# Substitutions in an antibody Fv against a VVA1548-family protein

The binder covers a surface made of the target's N-terminus, the end of a helix with the loop that follows it, a second loop and parts of several strands. The target is a CRISPR-associated protein of the VVA1548 family from Gammaproteobacteria. All structures and binding effects described here are computed, and none has been measured.

Target sequence: MTVYLVSRHQGAVEWMNHMGHQYDLHLTHLDSDNKLLAGDTVVGSLPINLVADLTERGVHYLHLSLYIPEHLRGIELSAEQLSQLYAKLEPYRVQRC

Starting Fv: VH: QVQLQESGPGLVKPSETLSLTCTVSGFPISGNLLHWVRQAPGKGLEWLGVIYFSELTYYNTPFTSRLTISVDTSKNQFSLKLSSVTAADTAVYYCARLGFSFKTHWGQGTLVTVSS VL: EIVLTQSPDFQSVTPKEKVTITCRASQSVDYRLHWYQQKPDQSPKLLIKHASELVSGIPSRFSGSGSGTDFTLTINSLEAEDAATYYCQQTGNSEYTFGQGTKLEIK

A model of the two together, with the target as the first chain:
């Protein structure tokens, strides 16, 4: 099993490191060149359609749930800023209808 | 400072259940892949299984009917139970964090002997 | 299930020699193959990750190569402290299978 952290936000990387959460590789985004296998795990805040693709491939998904106040939206957040926000890892599976 | 330490009985009777606990310090067991690996005397390493996020478990195929790995997050511990043991289960048992974002960390190992 | 077969099982070697150990997987593991060193009465130590990436603090005489099913650990100019058993490990599926090991002894 490989654990991928998928995020373009350095604050998410710093939050994972600060909390002592393991990941084997950090990617800024998923693309067709990524060699995800069934049984791998993706940690991130992906669009629901990408999570559905992961679920269909047998890839586990952990969602980083963030509540971002309006004045902080659109900026890169640090680990300190993430610690002040609600942040949580939760498993999800998503199915297309 | 990361440390993993195995504990449990060093002697187990045939047909009984082998039970070990790994006490972890320096990182939370939540969010980490936590492994059990064993090594019979004079033999190679044998991966037993892994637990991730308290519920996602994978076991080495020969052990799927006998092996249970579980966690106690309140104590930062994870445990191994191997049922119906025989002399073939005599080994040094290691707990470990195996991954590549952090250094791999192994316990020192504990010998468990299966004998009458 | 993925089976890893190492070769040789045992080798007696002279210091300063180049040593090559192979690992063959029963099916492709891509680059998800790692090498460990284990000295007597010690826990295993990671040397090489992801087929060819040298772990920080490991001497540069160690190197790894290969992908898919065929992998090699190379020790250039063996030192006496390298007497140990070497294991490959795959992480290309939900299991973390080890090879049977290769024991190196110093002549």
């Amino acid at each position: 099993m490989t654990v991928y952290l998928v995020s373009r936000h350095q604050g998410a990387v710093e939050w994972m490191n600060h909390m002592g959460h393991q990941y084997d590789l950090h990617l800024t985004h998923l693309d067709s060149d990524n060699k995800l296998l069934a049984g791998d795990t993706v940690v991130g805040s992906l669009p629901i359609n990408l999570v559905a693709d992961l679920t269909e491939r047998g890839v586990h998904y952990l969602h980083l749930s963030l509540y971002i106040p309006e004045h902080l939206r659109g900026i890169e957040l640090s680990a300190e800023q993430l610690s002040q926000l609600y942040a949580k890892l939760e498993p999800y599976r998503v199915q297309r209808c | 400072q990361v440390q993993l330490q195995e504990s449990g009985p060093g002697l187990v009777k045939p047909s009984e259940t082998l039970s070990l606990t790994c006490t972890v310090s320096g990182f939370p067991i939540s969010g980490n892949l936590l492994h059990w690996v064993r090594q019979a005397p004079g033999k190679g390493l044998e991966w037993l299984g892994v637990i991730y996020f308290s519920e996602l478990t994978y076991y080495n195929t020969p052990f799927t009917s006998r092996l249970t790995i579980s966690v106690d997050t309140s104590k930062n511990q994870f445990s191994l139970k191997l049922s119906s043991v025989t002399a073939a289960d005599t080994a040094v048992y290691y707990c470990a964090r195996l991954g590549f974002s952090f250094k791999t960390h192994w316990g020192q190992g504990t010998l468990v002997t299966v004998s009458s | 299930e993925i089976v890893l077969t190492q070769s040789p099982d045992f080798q007696s070697v002279t210091p300063k020699e180049k040593v090559t150990i192979t690992c063959r997987a029963s099916q492709s593991v891509d680059y998800r193959l790692h090498w460990y060193q284990q000295k007597p009465d010690q826990s295993p130590k990671l040397l090489i990750k992801h087929a060819s990436e040298l772990v920080s603090g490991i001497p540069s005489r160690f190197s790894g190569s290969g992908s898919g099913t065929d992998f090699t650990l190379t020790i250039n100019s063996l030192e006496a402290e390298d007497a140990a058993t070497y294991y490959c490990q795959q992480t290309g599926n939900s299991e973390y299978t080890f090879g049977q090991g290769t024991k190196l002894e110093i002549k």

Binder residues carry H: for the heavy chain or L: for the light chain, and target residues have no prefix. Numbering is sequential along each chain.

## H:N32G and H:F53V

In CDR-H1, H:N32 hydrogen-bonds to the G20 backbone and rests against Q22. In CDR-H2, H:F53 contacts L62 and L89.

The variant ranks lower than the start, which remains the working design. Glycine loses the G20 bond and valine keeps only L62. Either loss could be responsible.

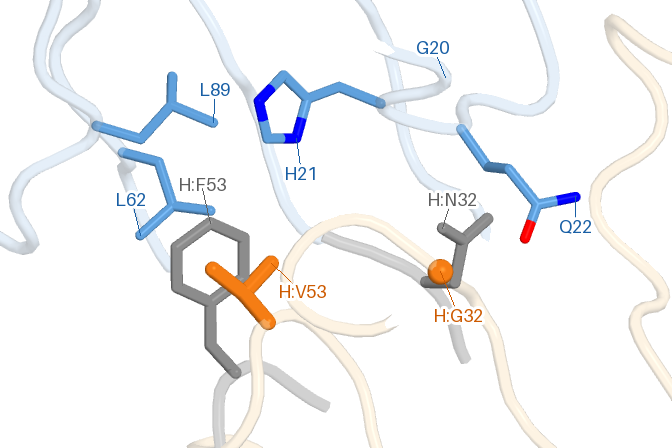
H:F53V and H:N32G, with old side chains in gray, new ones in orange and target residues G20, H21, Q22, L62 and L89 in blue. Only one of the repeated predictions is pictured each time, with dashes for its possible hydrogen bonds; the text follows the consensus of the predictions, so the two can differ.

## H:F53Y

This substitution adds a hydroxyl to the ring lying against L62 and L89.

It is predicted to be neutral and is not kept. Tyrosine contacts L62 and P91 and hydrogen-bonds to the L89 backbone, apparently an even trade for the nonpolar contact with L89.

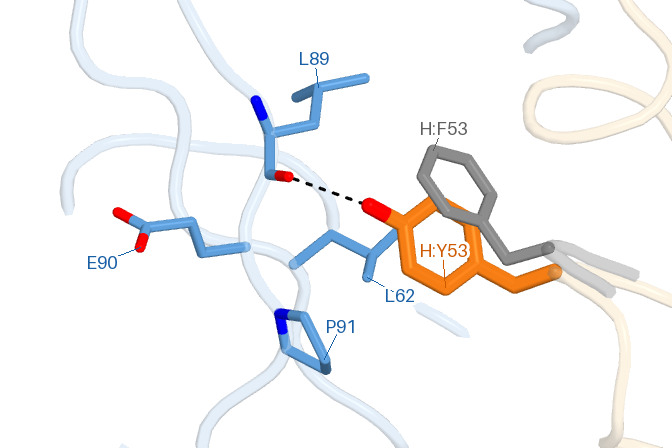
H:F53Y with target residues L62, L89, E90 and P91.

## H:L56D and H:G99S

H:L56 in CDR-H2 leans on H60, while H:G99 in CDR-H3 only grazes Q22 and D24.

The ranking hardly moves, so the working design stands. Aspartate keeps the H60 contact and forms a salt bridge with R93, and serine meets Q22. H:Y52 shifts away from T41 and L62, which may offset these gains.

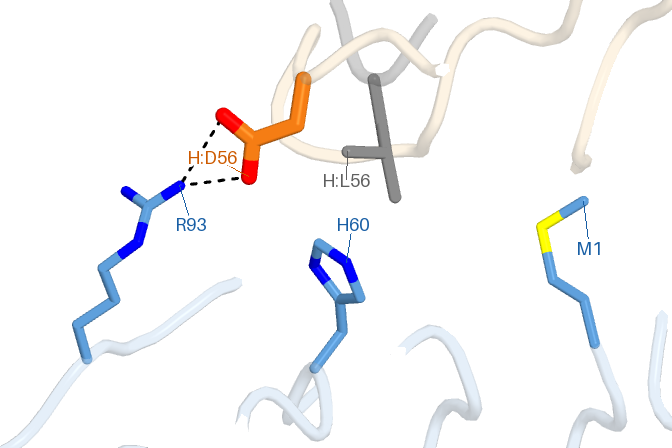
H:L56D with target residues M1, H60 and R93.

## H:S101N and L:G92F

H:S101 in CDR-H3 hydrogen-bonds to the Y23 backbone. L:G92 in CDR-L3 scarcely reaches L37.

The modelled interface improves, and both substitutions enter the working design. Asparagine hydrogen-bonds to N17 and the backbones of H21 and Y23, while phenylalanine settles against L37. An amide suits exposed backbone and a ring suits leucine, so either or both may contribute.

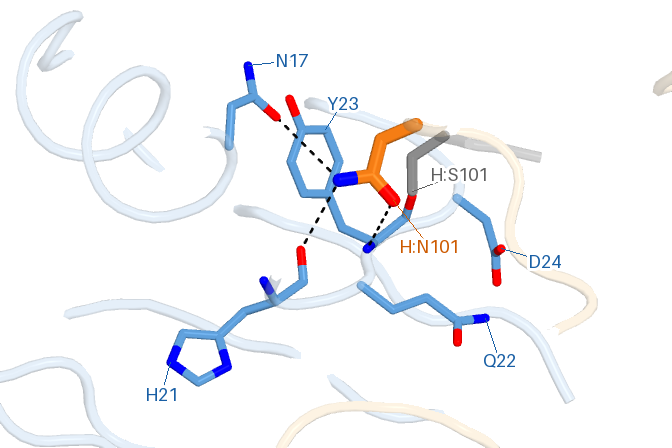
H:S101N with target residues N17, H21, Q22, Y23 and D24.

## H:G31F

H:G31 in CDR-H1 meets the target through a backbone-to-backbone hydrogen bond with Q22.

This variant ranks higher and is carried forward. The bond persists, and the new ring lies against H21, L62 and L89. It probably buries a largely nonpolar patch that glycine cannot fill.

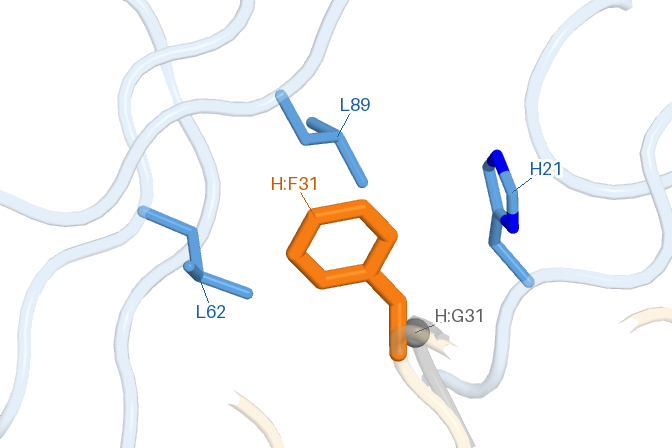
H:G31F with target residues H21, L62 and L89.

## H:L98K

H:L98 in CDR-H3 makes only marginal contact with Q22 in the working design.

The substitution is predicted to be deleterious and is dropped. Lysine bonds to Q22 through its backbone alone, while H:F100 loses D24 and H:N32 loses its bond to the Q22 backbone. The charged side chain may unsettle the loop without finding a partner.

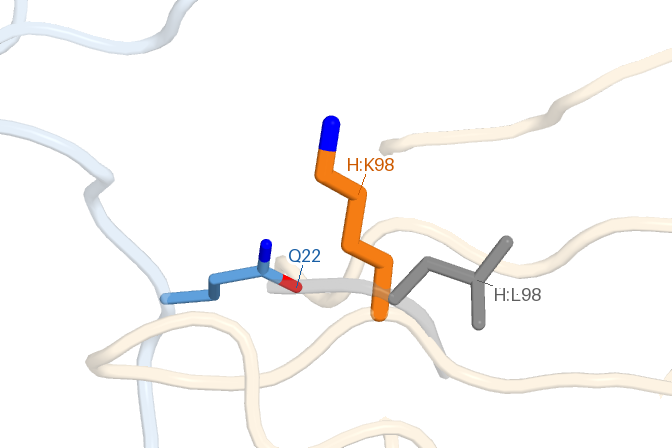
H:L98K with target residue Q22.

## H:L33I and L:N93L

H:L33 in CDR-H1 touches M1 and Q22, and its backbone bonds to Q22. L:N93 in CDR-L3 pairs backbone to backbone with M1.

The modelled interface deteriorates sharply, and neither substitution is kept. The backbone bonds survive, but isoleucine loses M1, H:Y52 leaves V3 and T41, and H:Y58 loses its bond to H60. Disturbed packing around the N-terminus is a plausible cause, arising from either change.

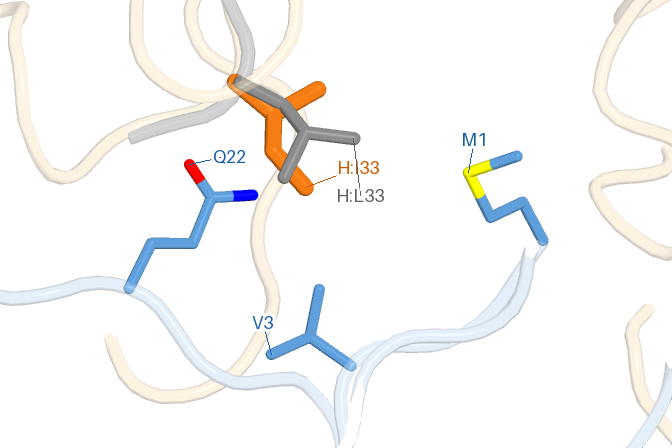
H:L33I with target residues M1, V3 and Q22.

## H:L56D and L:T91V

H:L56 contacts H60, and the backbone of L:T91 in CDR-L3 bonds to that of M1.

The pair ranks lower and is set aside. Valine preserves the bond, but aspartate now has no stable partner, and H:L33 loses M1. The earlier salt bridge to R93 thus seems unreliable, although valine may also carry a cost.

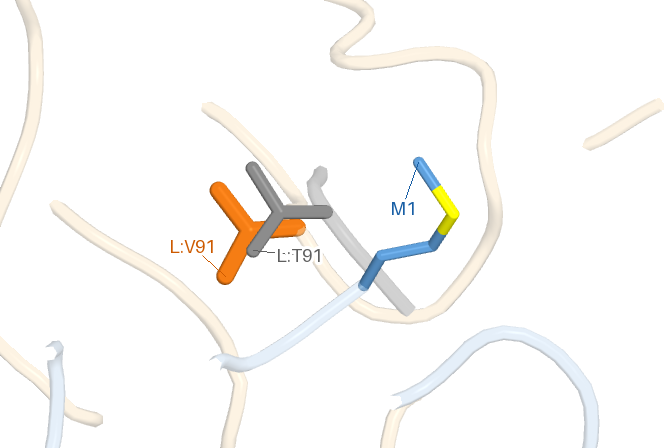
L:T91V with target residue M1.

## H:L33Y, H:E55G, L:F92Y and L:S94T

H:L33 sits against M1 and Q22, while H:E55 in CDR-H2 has no lasting target contact. In CDR-L3, L:F92 covers L37 and L:S94 brushes G39.

Together the substitutions are predicted to be beneficial, and all four join the working design. H:Y33 retains M1 and Q22, reaches V3 and hydrogen-bonds to T41. H:G55 stays off the target, L:Y92 keeps L37, and L:T94 skims M1, A38 and G39. The longer, hydroxyl-tipped H:Y33 changes the contacts most, but its own contribution is not isolated.

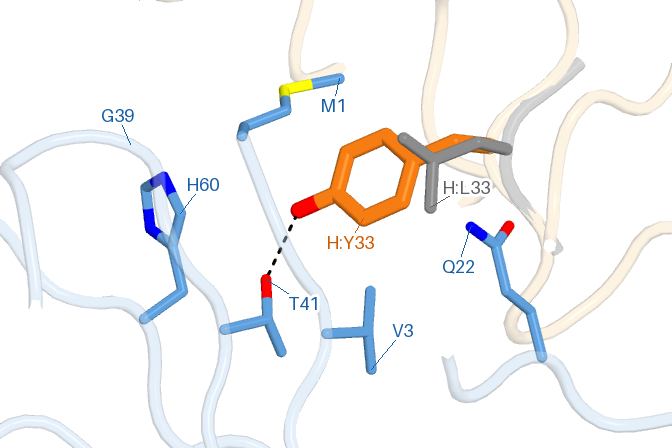
H:L33Y with target residues M1, V3, Q22, G39, T41 and H60.

## H:F27H, H:P28F, H:F31N and L:N93V

In CDR-H1, H:F27 and H:P28 lightly touch G20 and M19, respectively, and H:F31 covers H21, L62 and L89. L:N93 bonds to the M1 backbone.

The variant ranks far lower and is discarded. H:H27 remains peripheral, H:F28 finds no steady contact, and L:V93 keeps the backbone bond. H:N31 hydrogen-bonds to H21 and still touches L89, but gives up L62. Lost nonpolar burial may explain part of the decline.

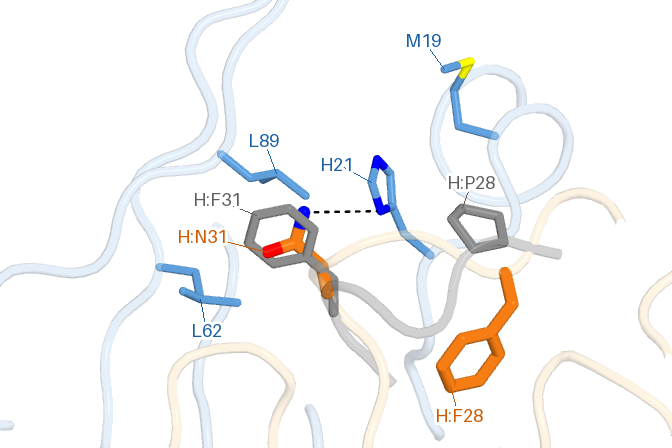
H:F31N and H:P28F with target residues M19, H21, L62 and L89.

## H:N32L

H:N32 hydrogen-bonds to the backbones of G20 and Q22.

With this substitution alone the modelled interface deteriorates greatly, so asparagine stays. Leucine makes no persistent contact, and neighbouring H:F31 loses its backbone bond to Q22. Leucine is similar in size but nonpolar, which suggests that the amide holds CDR-H1 against the target loop.

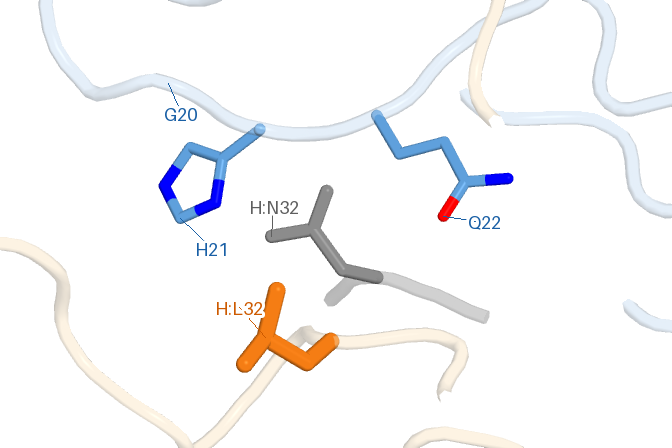
H:N32L with target residues G20, H21 and Q22.

## H:G99S and L:T91I

H:G99 lies just within reach of Q22 and D24, and L:T91 pairs with the M1 backbone.

The combination is predicted to be deleterious and is not adopted. Serine again contacts Q22 and isoleucine retains the backbone bond, so the contacts do not explain the result.

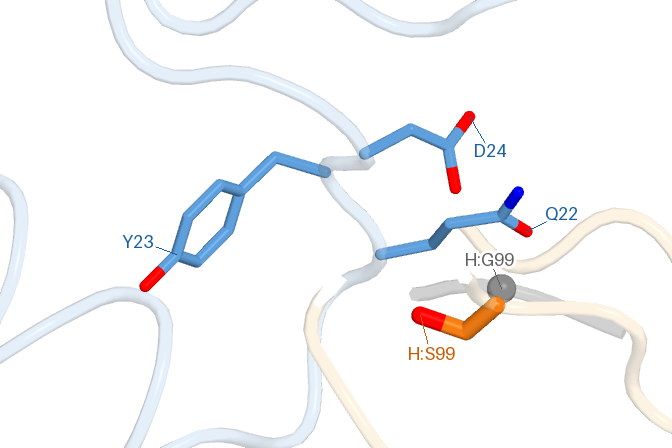
H:G99S with target residues Q22, Y23 and D24.

## H:N32D, H:Y58W, H:F100S and L:T94E

H:N32 bonds to the G20 and Q22 backbones, and H:Y58 in CDR-H2 touches M1 and bonds to H60. H:F100 in CDR-H3 engages D24 through packing and a backbone bond. L:T94 skims M1, A38 and G39.

The variant ranks far lower, leaving the working design unchanged. Its placement on the target is too uncertain to describe new contacts or single out a cause.

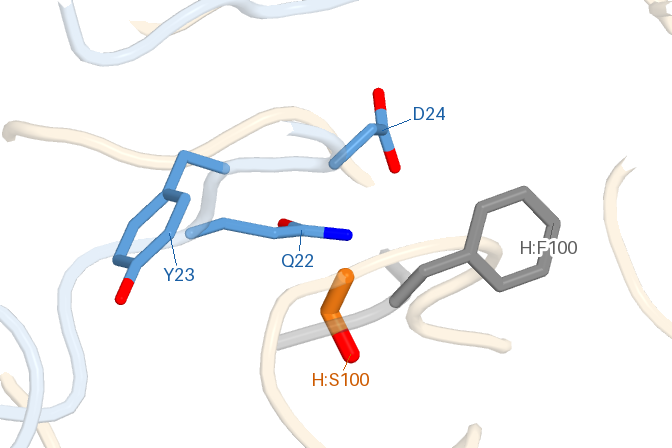
H:F100S with target residues Q22, Y23 and D24.

## H:F31K

The H:F31 ring rests on H21, L62 and L89, and its backbone pairs with Q22.

Lysine is predicted to be strongly deleterious, and phenylalanine is retained. H:K31 keeps H21 and Q22 and bonds to the M19 backbone, but abandons the leucines. H:Y33 also loses M1 and its bond to T41. As with glycine and asparagine, the likely shortcoming is poor coverage of the nonpolar patch.

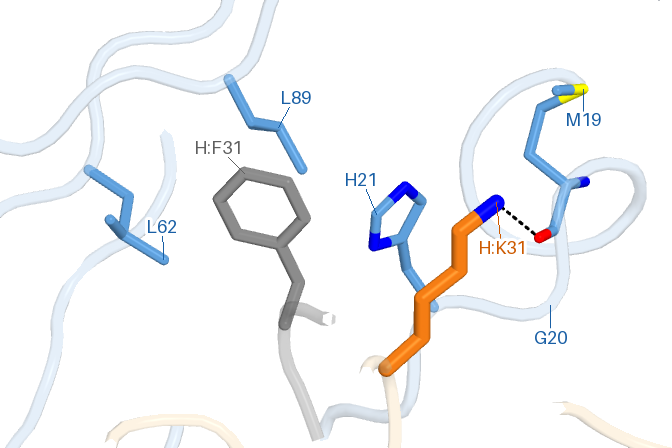
H:F31K with target residues M19, G20, H21, L62 and L89.

## H:H35I and L:Y92F

H:H35 in CDR-H1 makes faint contact with M1, and L:Y92 lies against L37.

The modelled interface deteriorates severely, and both substitutions are dropped. Phenylalanine keeps L37, whereas isoleucine has no steady target contact. H:N32 loses its Q22 bond, H:Y33 its T41 bond and H:V50 its M1 contact. Because an earlier working design accommodates L:F92, a supporting role for H:H35 is plausible, though untested alone.

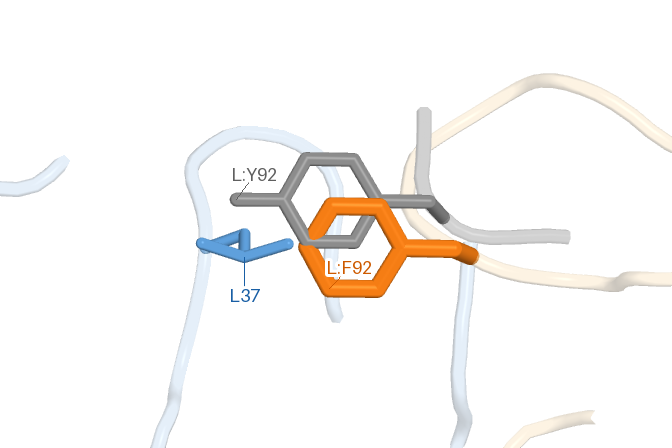
L:Y92F with target residue L37.

## H:Y52T

H:Y52 in CDR-H2 contacts L62.

The variant ranks lower and is not kept. Threonine makes no stable contact, and although H:F53 moves onto V3, T41 and L62, H:V50 loses M1 and H:L56 loses H60. The large ring probably helps position the whole loop.

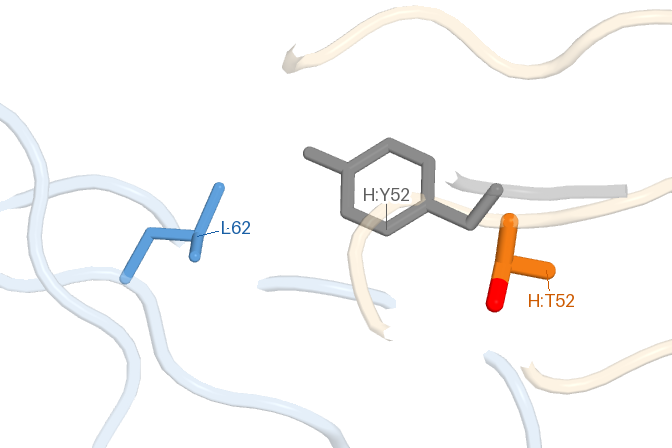
H:Y52T with target residue L62.

## The final design

The best design ranks far higher than the start, and its interface is predicted with confidence. It carries H:G31F, H:L33Y, H:E55G, H:S101N, L:G92Y and L:S94T.

Final Fv: VH: QVQLQESGPGLVKPSETLSLTCTVSGFPISFNYLHWVRQAPGKGLEWLGVIYFSGLTYYNTPFTSRLTISVDTSKNQFSLKLSSVTAADTAVYYCARLGFNFKTHWGQGTLVTVSS VL: EIVLTQSPDFQSVTPKEKVTITCRASQSVDYRLHWYQQKPDQSPKLLIKHASELVSGIPSRFSGSGSGTDFTLTINSLEAEDAATYYCQQTYNTEYTFGQGTKLEIK

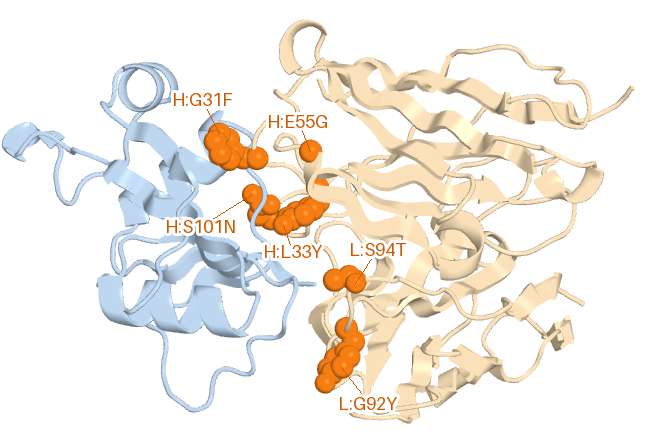
The whole final complex, with the target in pale blue, the binder in pale orange and side chains that differ from the start as orange spheres.

## What this target wants from a binder

The predictions favor neutral amides along the target backbone from G20 to Y23, and aromatic rings over L62 and L89. Single substitutions support asparagine at H:32, phenylalanine at H:31 and tyrosine at H:52, while H:53 accepts phenylalanine or tyrosine. Support comes only from combined substitutions for asparagine at H:101, tyrosine at H:33 beside V3 and T41, and a ring at L:92 over L37.

In the final model, H:Y33, H:V50, H:Y58 and L:Y96 surround M1, whose backbone pairs with L:T91 and L:N93. L:R32, never varied, bonds to T2 and Y4 and forms a salt bridge with D40.

The predictions disfavor lysine at H:31 or H:98, leucine at H:32 and threonine at H:52. Variants with aliphatic replacements at H:35, L:91 or L:93 also rank lower, though each includes other changes. Overall, they favor preserving nonpolar coverage and existing backbone bonds over trading them for a new polar contact.